# Designing a minibinder against a syntaxin-5 family protein

The target was a vertebrate protein containing the N-terminal Sly1p-binding domain of syntaxin-5. The site considered here comprised helical surfaces and a short, arginine-rich loop.

Target sequence: MSCRDRTQEFLSACKSLQSRQNGIQTNKPALRAVRQRSEFTLMAKRIGKDLSNTFAKLEKLTILAKRKSLFDDKAVEIEELTYIIKQDINSLNKQIAQLQDFVRAKGSQSGRHLQTHSNTIVVSLQSKLASMSNDFKSVLEVRTENLKQQRSRREQFSRAPVSALPLAPNHLGKSQAIQGALTDKA

Starting binder, a helical design of 66 residues: VSELELEIEYLAVAYSIITGSDEEGEEMLEIAYELLESDPERLQRIYDESESLEEFAEAVIRAVRQ

A model of the two together, with the target as the first chain:
């Protein structure tokens, strides 16, 4: 699992070092790409990369939230990842809004083909973020439902003669905190 | 500024967003620039004949392989 993240991080670092050395080397394709990259495409590419990184975090959260365990031994990791993803989505919303304002500031007089492509890119980014937000909401709902089922099963064991011993009274407090975070998303 | 060069840049960014892969967008861009230098008329034909971004990207990659 971490191999893929480490490989992508390593390749990104290599590309950064290569770009600095490309200012010295004679490789024309990299130099032309840097010269011709517009401010809009640099902004859009950064947002797209951040979207991909957040999707990877959401995939991890989905796996964790779908675990069915009598004891919630991953609660801290789930809570931390939930907070990070929420912050990522808020940041992405702001960045896409800034990109859209950038497109409007350039006006339609800059070129109709470029204006059309820019608008298509912004819409694509908005669509991906909306899909991500919906997936995030669904994962949090699954997590909430699983916690309710765990609480109900623990209450059943508390009434059983041998299993009536309290095992984790603190667990109920953490379940309430997760529900609060879910309602803040709206 | 060259119209086709700007179009290729924008299409590569759109491709990276749709596929979710920065590497695929950069690969398409590098191949498209190489084709622009070696056979710009072929690149223009691919651009004119393609009806979707994915069709354009596949055709560009195929053209350099053969």
């Amino acid at each position: 699992m971490s191999c893929r993240d480490r490989t992508q991080e390593f390749l990104s670092a290599c590309k950064s070092l290569q770009s600095r050395q490309n200012g010295i080397q004679t490789n024309k394709p990299a130099l032309r790409a840097v010269r011709q990259r517009s401010e809009f495409t640099l902004m859009a590419k950064r947002i797209g990369k951040d979207l991909s990184n957040t999707f990877a975090k959401l995939e991890k959260l989905t796996i964790l939230a779908k675990r069915k365990s009598l004891f919630d031994d991953k609660a801290v990791e789930i809570e931390e990842l939930t907070y990070i993803i929420k912050q990522d989505i808020n940041s992405l919303n702001k960045q896409i809004a800034q990109l859209q304002d950038f497109v409007r500031a350039k006006g339609s007089q800059s070129g109709r083909h470029l204006q059309t492509h820019s608008n298509t890119i912004v819409v694509s980014l908005q669509s991906k973020l909306a899909s991500m937000s919906n997936d995030f909401k669904s994962v949090l709902e699954v997590r909430t439902e699983n916690l309710k089922q765990q609480r109900s099963r623990r209450e059943q064991f508390s009434r059983a003669p041998v299993s009536a011993l309290p095992l984790a009274p603190n667990h109920l407090g953490k379940s309430q905190a997760i529900q609060g975070a879910l309602t803040d998303k709206a | 500024v060259s119209e086709l060069e700007l179009e290729i840049e924008y299409l590569a960014v759109a491709y990276s967003i749709i596929t979710g892969s920065d590497e695929e967008g950069e690969e398409m861009l590098e191949i498209a620039y190489e084709l622009l230098e070696s056979d710009p008329e072929r690149l223009q034909r691919i651009y004119d004949e393609s009806e979707s971004l994915e069709e354009f990207a596949e055709a560009v990659i195929r053209a350099v392989r053969q």

Every structure and binding outcome below came from prediction, and none was measured. Each design was compared with the parent sequence, meaning the best binder up to that point. The starting binder could not be placed on the target with confidence.

## Side chains across the binder's helices

The variant with E to F at position 9 was predicted to lose affinity. The mutation replaced an acid on helix 1 with an aromatic ring, but neither version docked reliably, so contacts could not explain the loss.

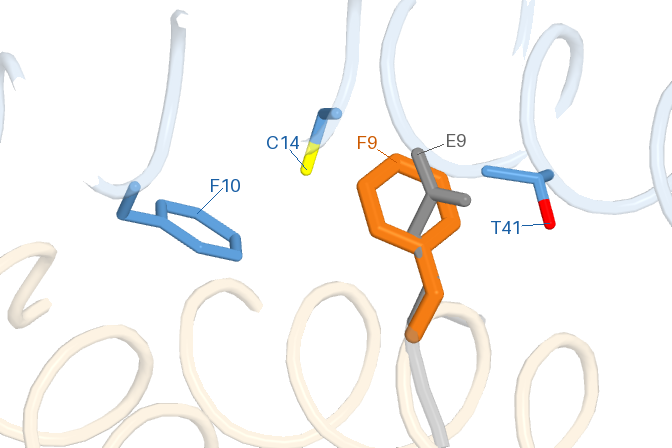
E to F at position 9, with the old binder overlaid on the new pose, the old side chain in gray, the new in orange, and target F10, C14 and T41 in blue. Only one of the repeated predictions is pictured each time, with dashes for its possible hydrogen bonds; the discussion ignores those that don't recur across predictions.

Pairing L to I at position 29 with E to Q at position 37 seemed to hurt predicted binding. Both mutations lay on helix 2, one moving a branch closer to the backbone and the other removing a charge. The placement stayed uncertain, and their effects could not be separated.

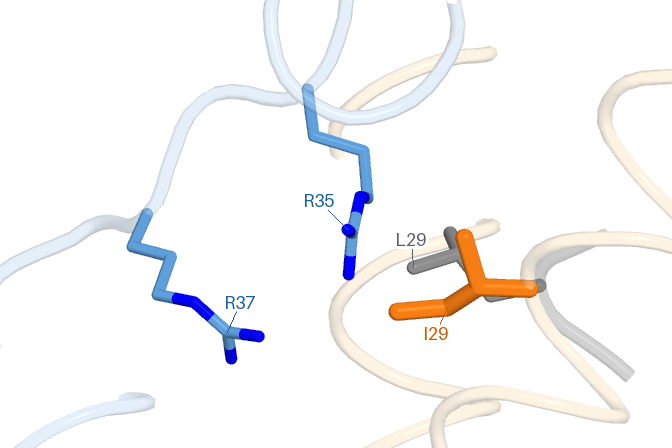
L to I at position 29 near target R35 and R37, with the old binder overlaid on the new pose.

The next design modeled E to D at position 5 with Y to W at position 47, and it appeared to impair binding. It shortened an acid on helix 1 and enlarged a ring on helix 3, again without a trustworthy interface to interpret. The starting binder remained the parent sequence.

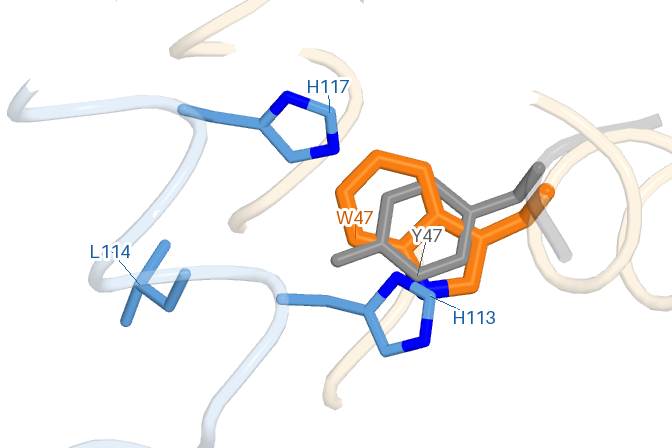
Y to W at position 47 near target H113, L114 and H117, with the old binder overlaid on the new pose.

Predicted affinity following L to Y at position 29 turned out far higher. The binder now had a defined placement, with Y29 on helix 2 lying against target R35. An aromatic ring can stack on arginine's flat, positively charged group, which may have anchored the binder in a way leucine could not. This design became the parent sequence.

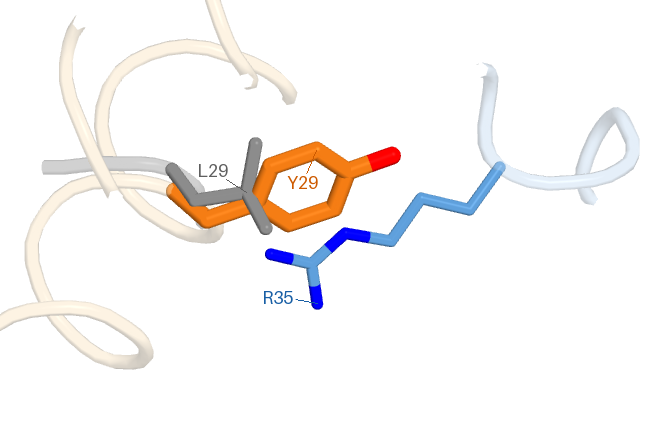
L to Y at position 29 beside target R35, with the old binder overlaid on the new pose.

## The target's N-terminal stretch

With Y to V at position 15, computed binding came out about equal to that of the parent sequence. Both side chains reached from helix 1 to target F10 and C14, suggesting that a small hydrophobic group was enough for this nonpolar patch. The mutation was not kept.

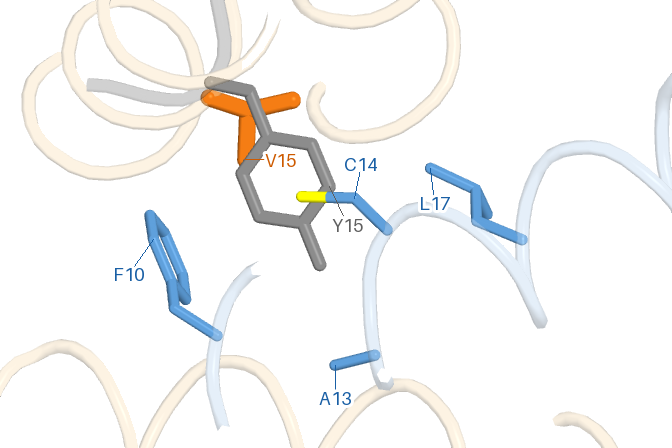
Y to V at position 15 among target F10, A13, C14 and L17.

The variant combining Y to L at position 29 with I to M at position 31 lost a great deal of predicted affinity. Binder position 31, also on helix 2, touched target L17 with either side chain, but L29 had no lasting hold on the target. Binder E26 also lost its salt bridge to target R35, while binder E9 and Y33 came away from target T41 and R32, respectively. The earlier single mutation at position 29 made removal of the tyrosine the likelier cause, and the parent sequence kept Y29.

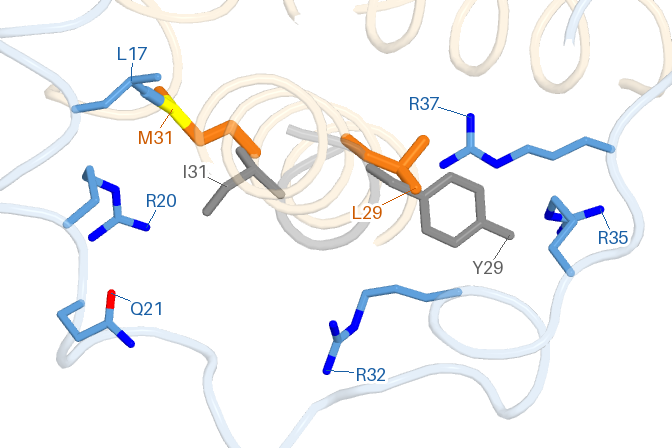
Y to L at position 29 and I to M at position 31, with target L17, R20, Q21, R32, R35 and R37.

## The surface around target H117 and the basic patch

Making Y to S at position 10 together with S to N at position 52 seemed to hurt binding in the prediction. On helix 1, Y10 had nestled among target F40, T41, L114, H117, S118 and I121, with a hydrogen bond to S118. Serine only grazed target H113 and L114, and the binder sat differently. In a binder loop, N52 gave up the faint contact that S52 had made with target H117. Losing the well-enclosed ring probably mattered more, although neither mutation was tried alone. Both were dropped.

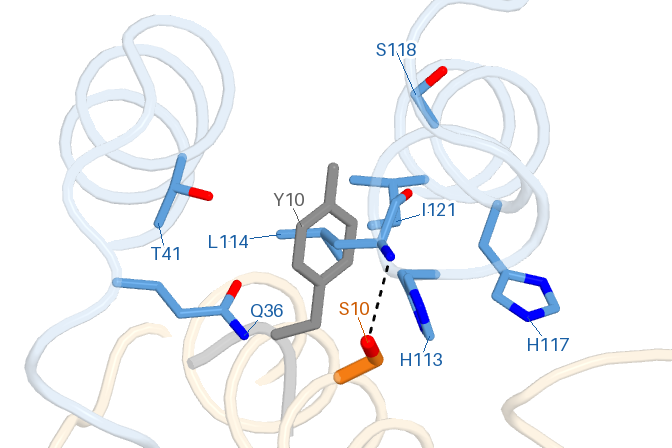
Y to S at position 10, with target T41, H113, L114, H117, S118 and I121.

When E to D at position 30 was modeled, it appeared to leave binding essentially unaffected. E30 on helix 2 had formed a salt bridge with target R32. Aspartate kept that pairing and added one with target K28, and the backbone of binder L53 gained a hydrogen bond to target H117. Either acid seemed to suit this basic patch, but the extra contacts brought no clear benefit, and the parent sequence stood.

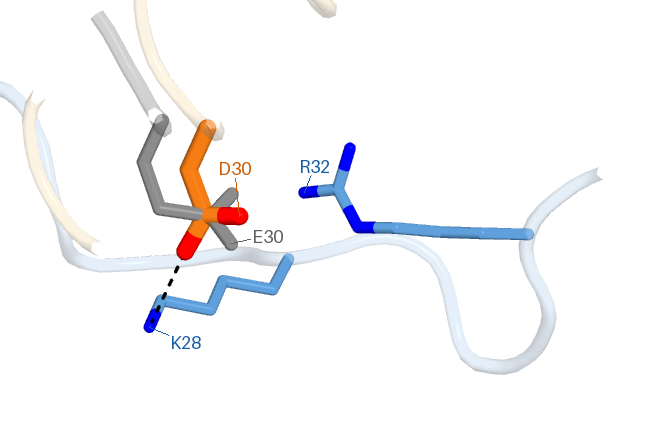
E to D at position 30 beside target K28 and R32.

Expected affinity after Y to V at position 15 and F to Y at position 56 turned out roughly unchanged. Binder V15 still met target F10, though no longer C14. On helix 4, Y56 leaned on target H117, whereas F56 had made no consistent contact. Since the valine had been neutral alone, the added hydroxyl probably mattered little too. Neither mutation was carried forward.

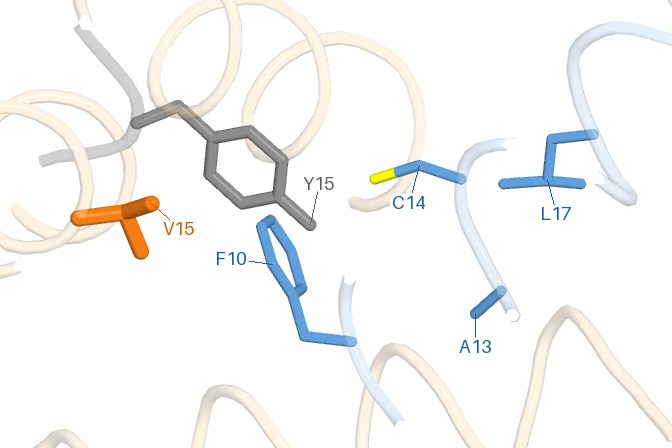
Y to V at position 15 in the paired design, with target F10, A13, C14 and L17.

## Helix 1 and its neighbors against the target's helices

With V to F at position 13, predicted binding came out far weaker than for the parent sequence. Valine had fitted against target T41, A44 and K45. Phenylalanine instead met target F40, T41 and I121, with the binder in a different orientation. The ring was probably too bulky for the space valine had filled, and it was not kept.

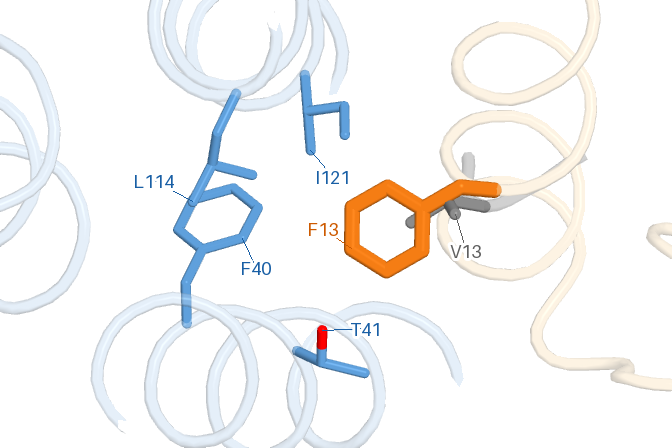
V to F at position 13 near target F40, T41, L114 and I121, with the old binder overlaid on the new pose.

The variant carrying V to I at position 13 and M to Y at position 28 suffered a large loss of predicted affinity. Binder V13 had rested on target T41, A44 and K45, while M28 on helix 2 had no regular partner on the target. The new design could not be docked reliably and was set aside. Crowding at position 13 or disturbed packing within the binder was plausible, but neither mutation could be singled out.

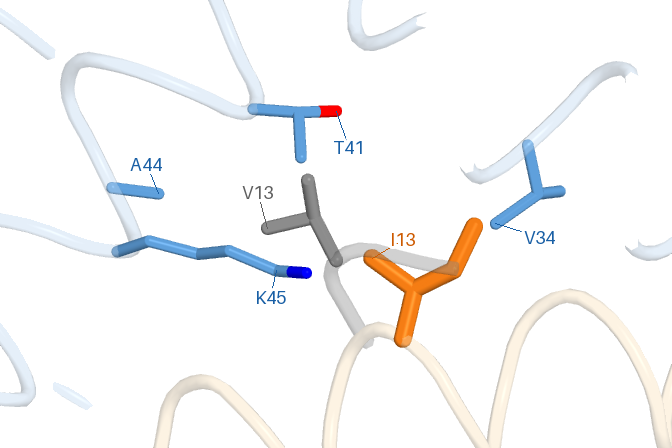
V to I at position 13, with target V34, T41, A44 and K45.

Combining E to L at position 7 with L to T at position 53 seemed to help predicted binding greatly. On helix 1, E7 had hydrogen-bonded to target H117 and the backbone of target L114, whereas leucine lay against target H113 and L114. On helix 4, threonine preserved the contacts of L53 with target H117 and T120 and added hydrogen bonds to both.

Nearby, binder E9 left target R37 and gained a hydrogen bond to target T41. Binder L11 and V13 reached target H117 and I121, respectively, while binder Y10 let go of target S118. One reading was that leucine covered a nonpolar surface while threonine took over as the histidine's polar partner, but the credit belonged to the pair. Both mutations joined Y29 in the new parent sequence.

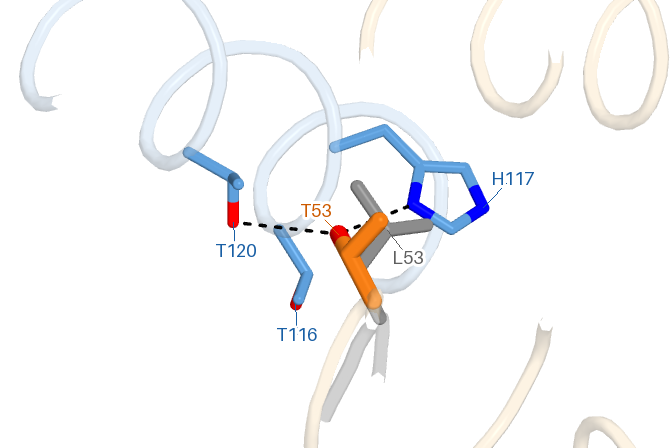
L to T at position 53 near target T116, H117 and T120, with the old binder overlaid on the new pose.

Modeling A to G at position 14 appeared to impair binding severely. Alanine's methyl group had pressed on target I121, which glycine scarcely reached. The binder shifted: its E9 and Y10 no longer rested on target T41, and its L7 left target H113. New contacts from binder E3 to target L114, and from binder E9 to target R37 and S38, evidently did not compensate. Glycine may have both left a gap and loosened helix 1, and A14 stayed.

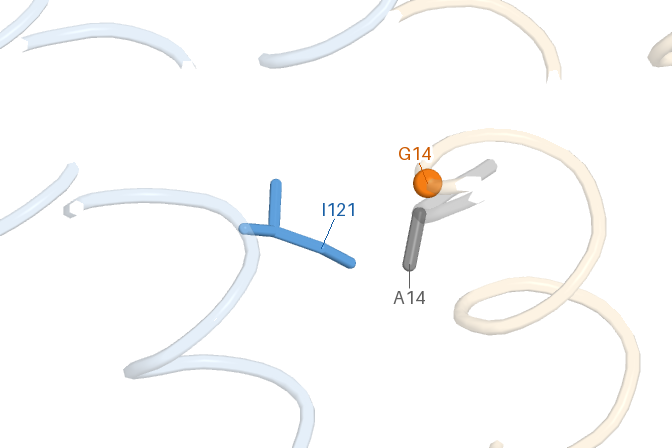
A to G at position 14 beside target I121.

Computed affinity following E to T at position 51 turned out far lower. This binder loop residue had only brushed target T116, and threonine made no persistent contact. The binder moved, so that its L11 left target H117, its E9 met target R37, and the hydrogen bond from its Y47 switched from target H117 to the backbone of target H113. The direct contacts did not explain so large a loss, though a change in loop shape might have. The mutation was discarded.

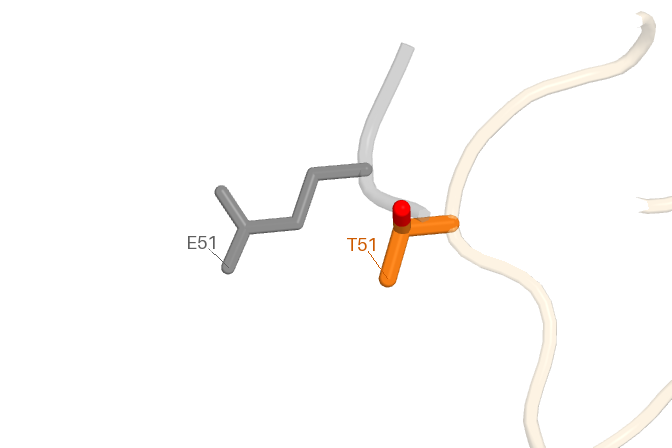
E to T at position 51, with no target residue near enough to be drawn.

With V to P at position 13, modeled binding came out far weaker than for the parent sequence. Valine had sat against target T41, K45 and I121, whereas the proline design had no dependable placement and was not kept. Proline lacks the backbone amide hydrogen that a helix needs, so it probably distorted helix 1 in the middle of the interface.

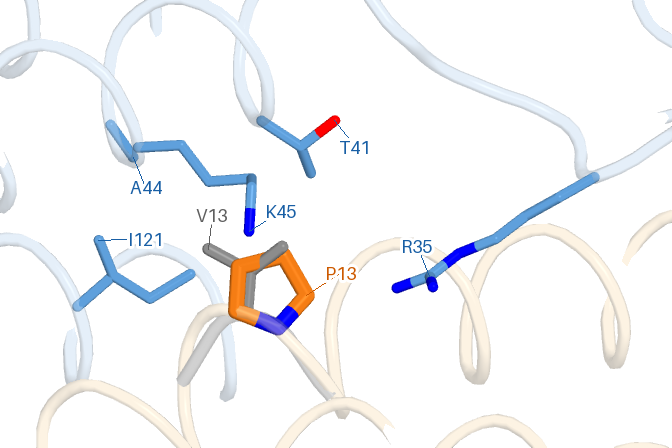
V to P at position 13 near target R35, T41, A44, K45 and I121, with the variant overlaid on the earlier design's pose.

## The interface as a whole

The best design carried E to L at position 7, L to Y at position 29 and L to T at position 53. It had a confidently modeled interface and was predicted to bind far better than the starting binder.

Its sequence: VSELELLIEYLAVAYSIITGSDEEGEEMYEIAYELLESDPERLQRIYDESESTEEFAEAVIRAVRQ

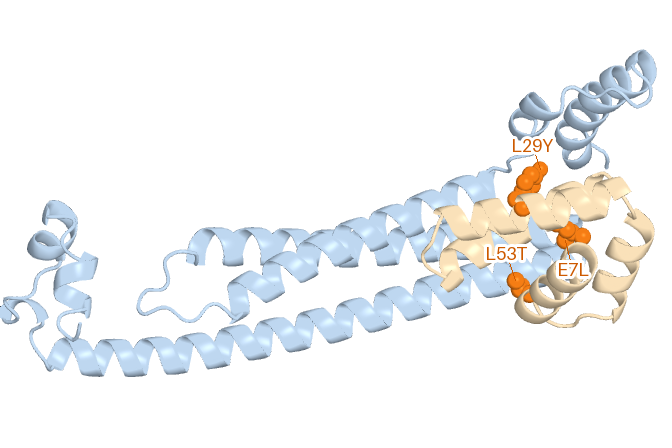
The whole final complex, with the target in pale blue, the binder in pale orange and the side chains that differ from the start as orange spheres.

The predictions favored an unbroken helix 1 with a closely fitted hydrophobic face. Binder L6 and L7 covered target L114, and the large aromatic Y10 lay among target F40, T41, L114 and H117. The compact V13 and A14 of the binder met target I121, and its I17, which was never varied, extended that face to target L125 and K128.

At the basic patch, they favored an aromatic ring at binder position 29 against target R35, flanked by acids at positions 26 and 30 that paired with target R35 and R32. Around target H117, they favored hydrogen-bonding side chains at binder Y47 and T53, the latter tested only alongside L7. Binder positions 15, 30 and 56 tolerated the mutations tried without a clear gain.

The predictions argued against phenylalanine or proline at binder position 13, glycine at 14, leucine at 29 and threonine in place of E51, and probably against a small side chain at 10. Added contacts alone were a poor guide, since some designs gained them with no improvement in predicted binding.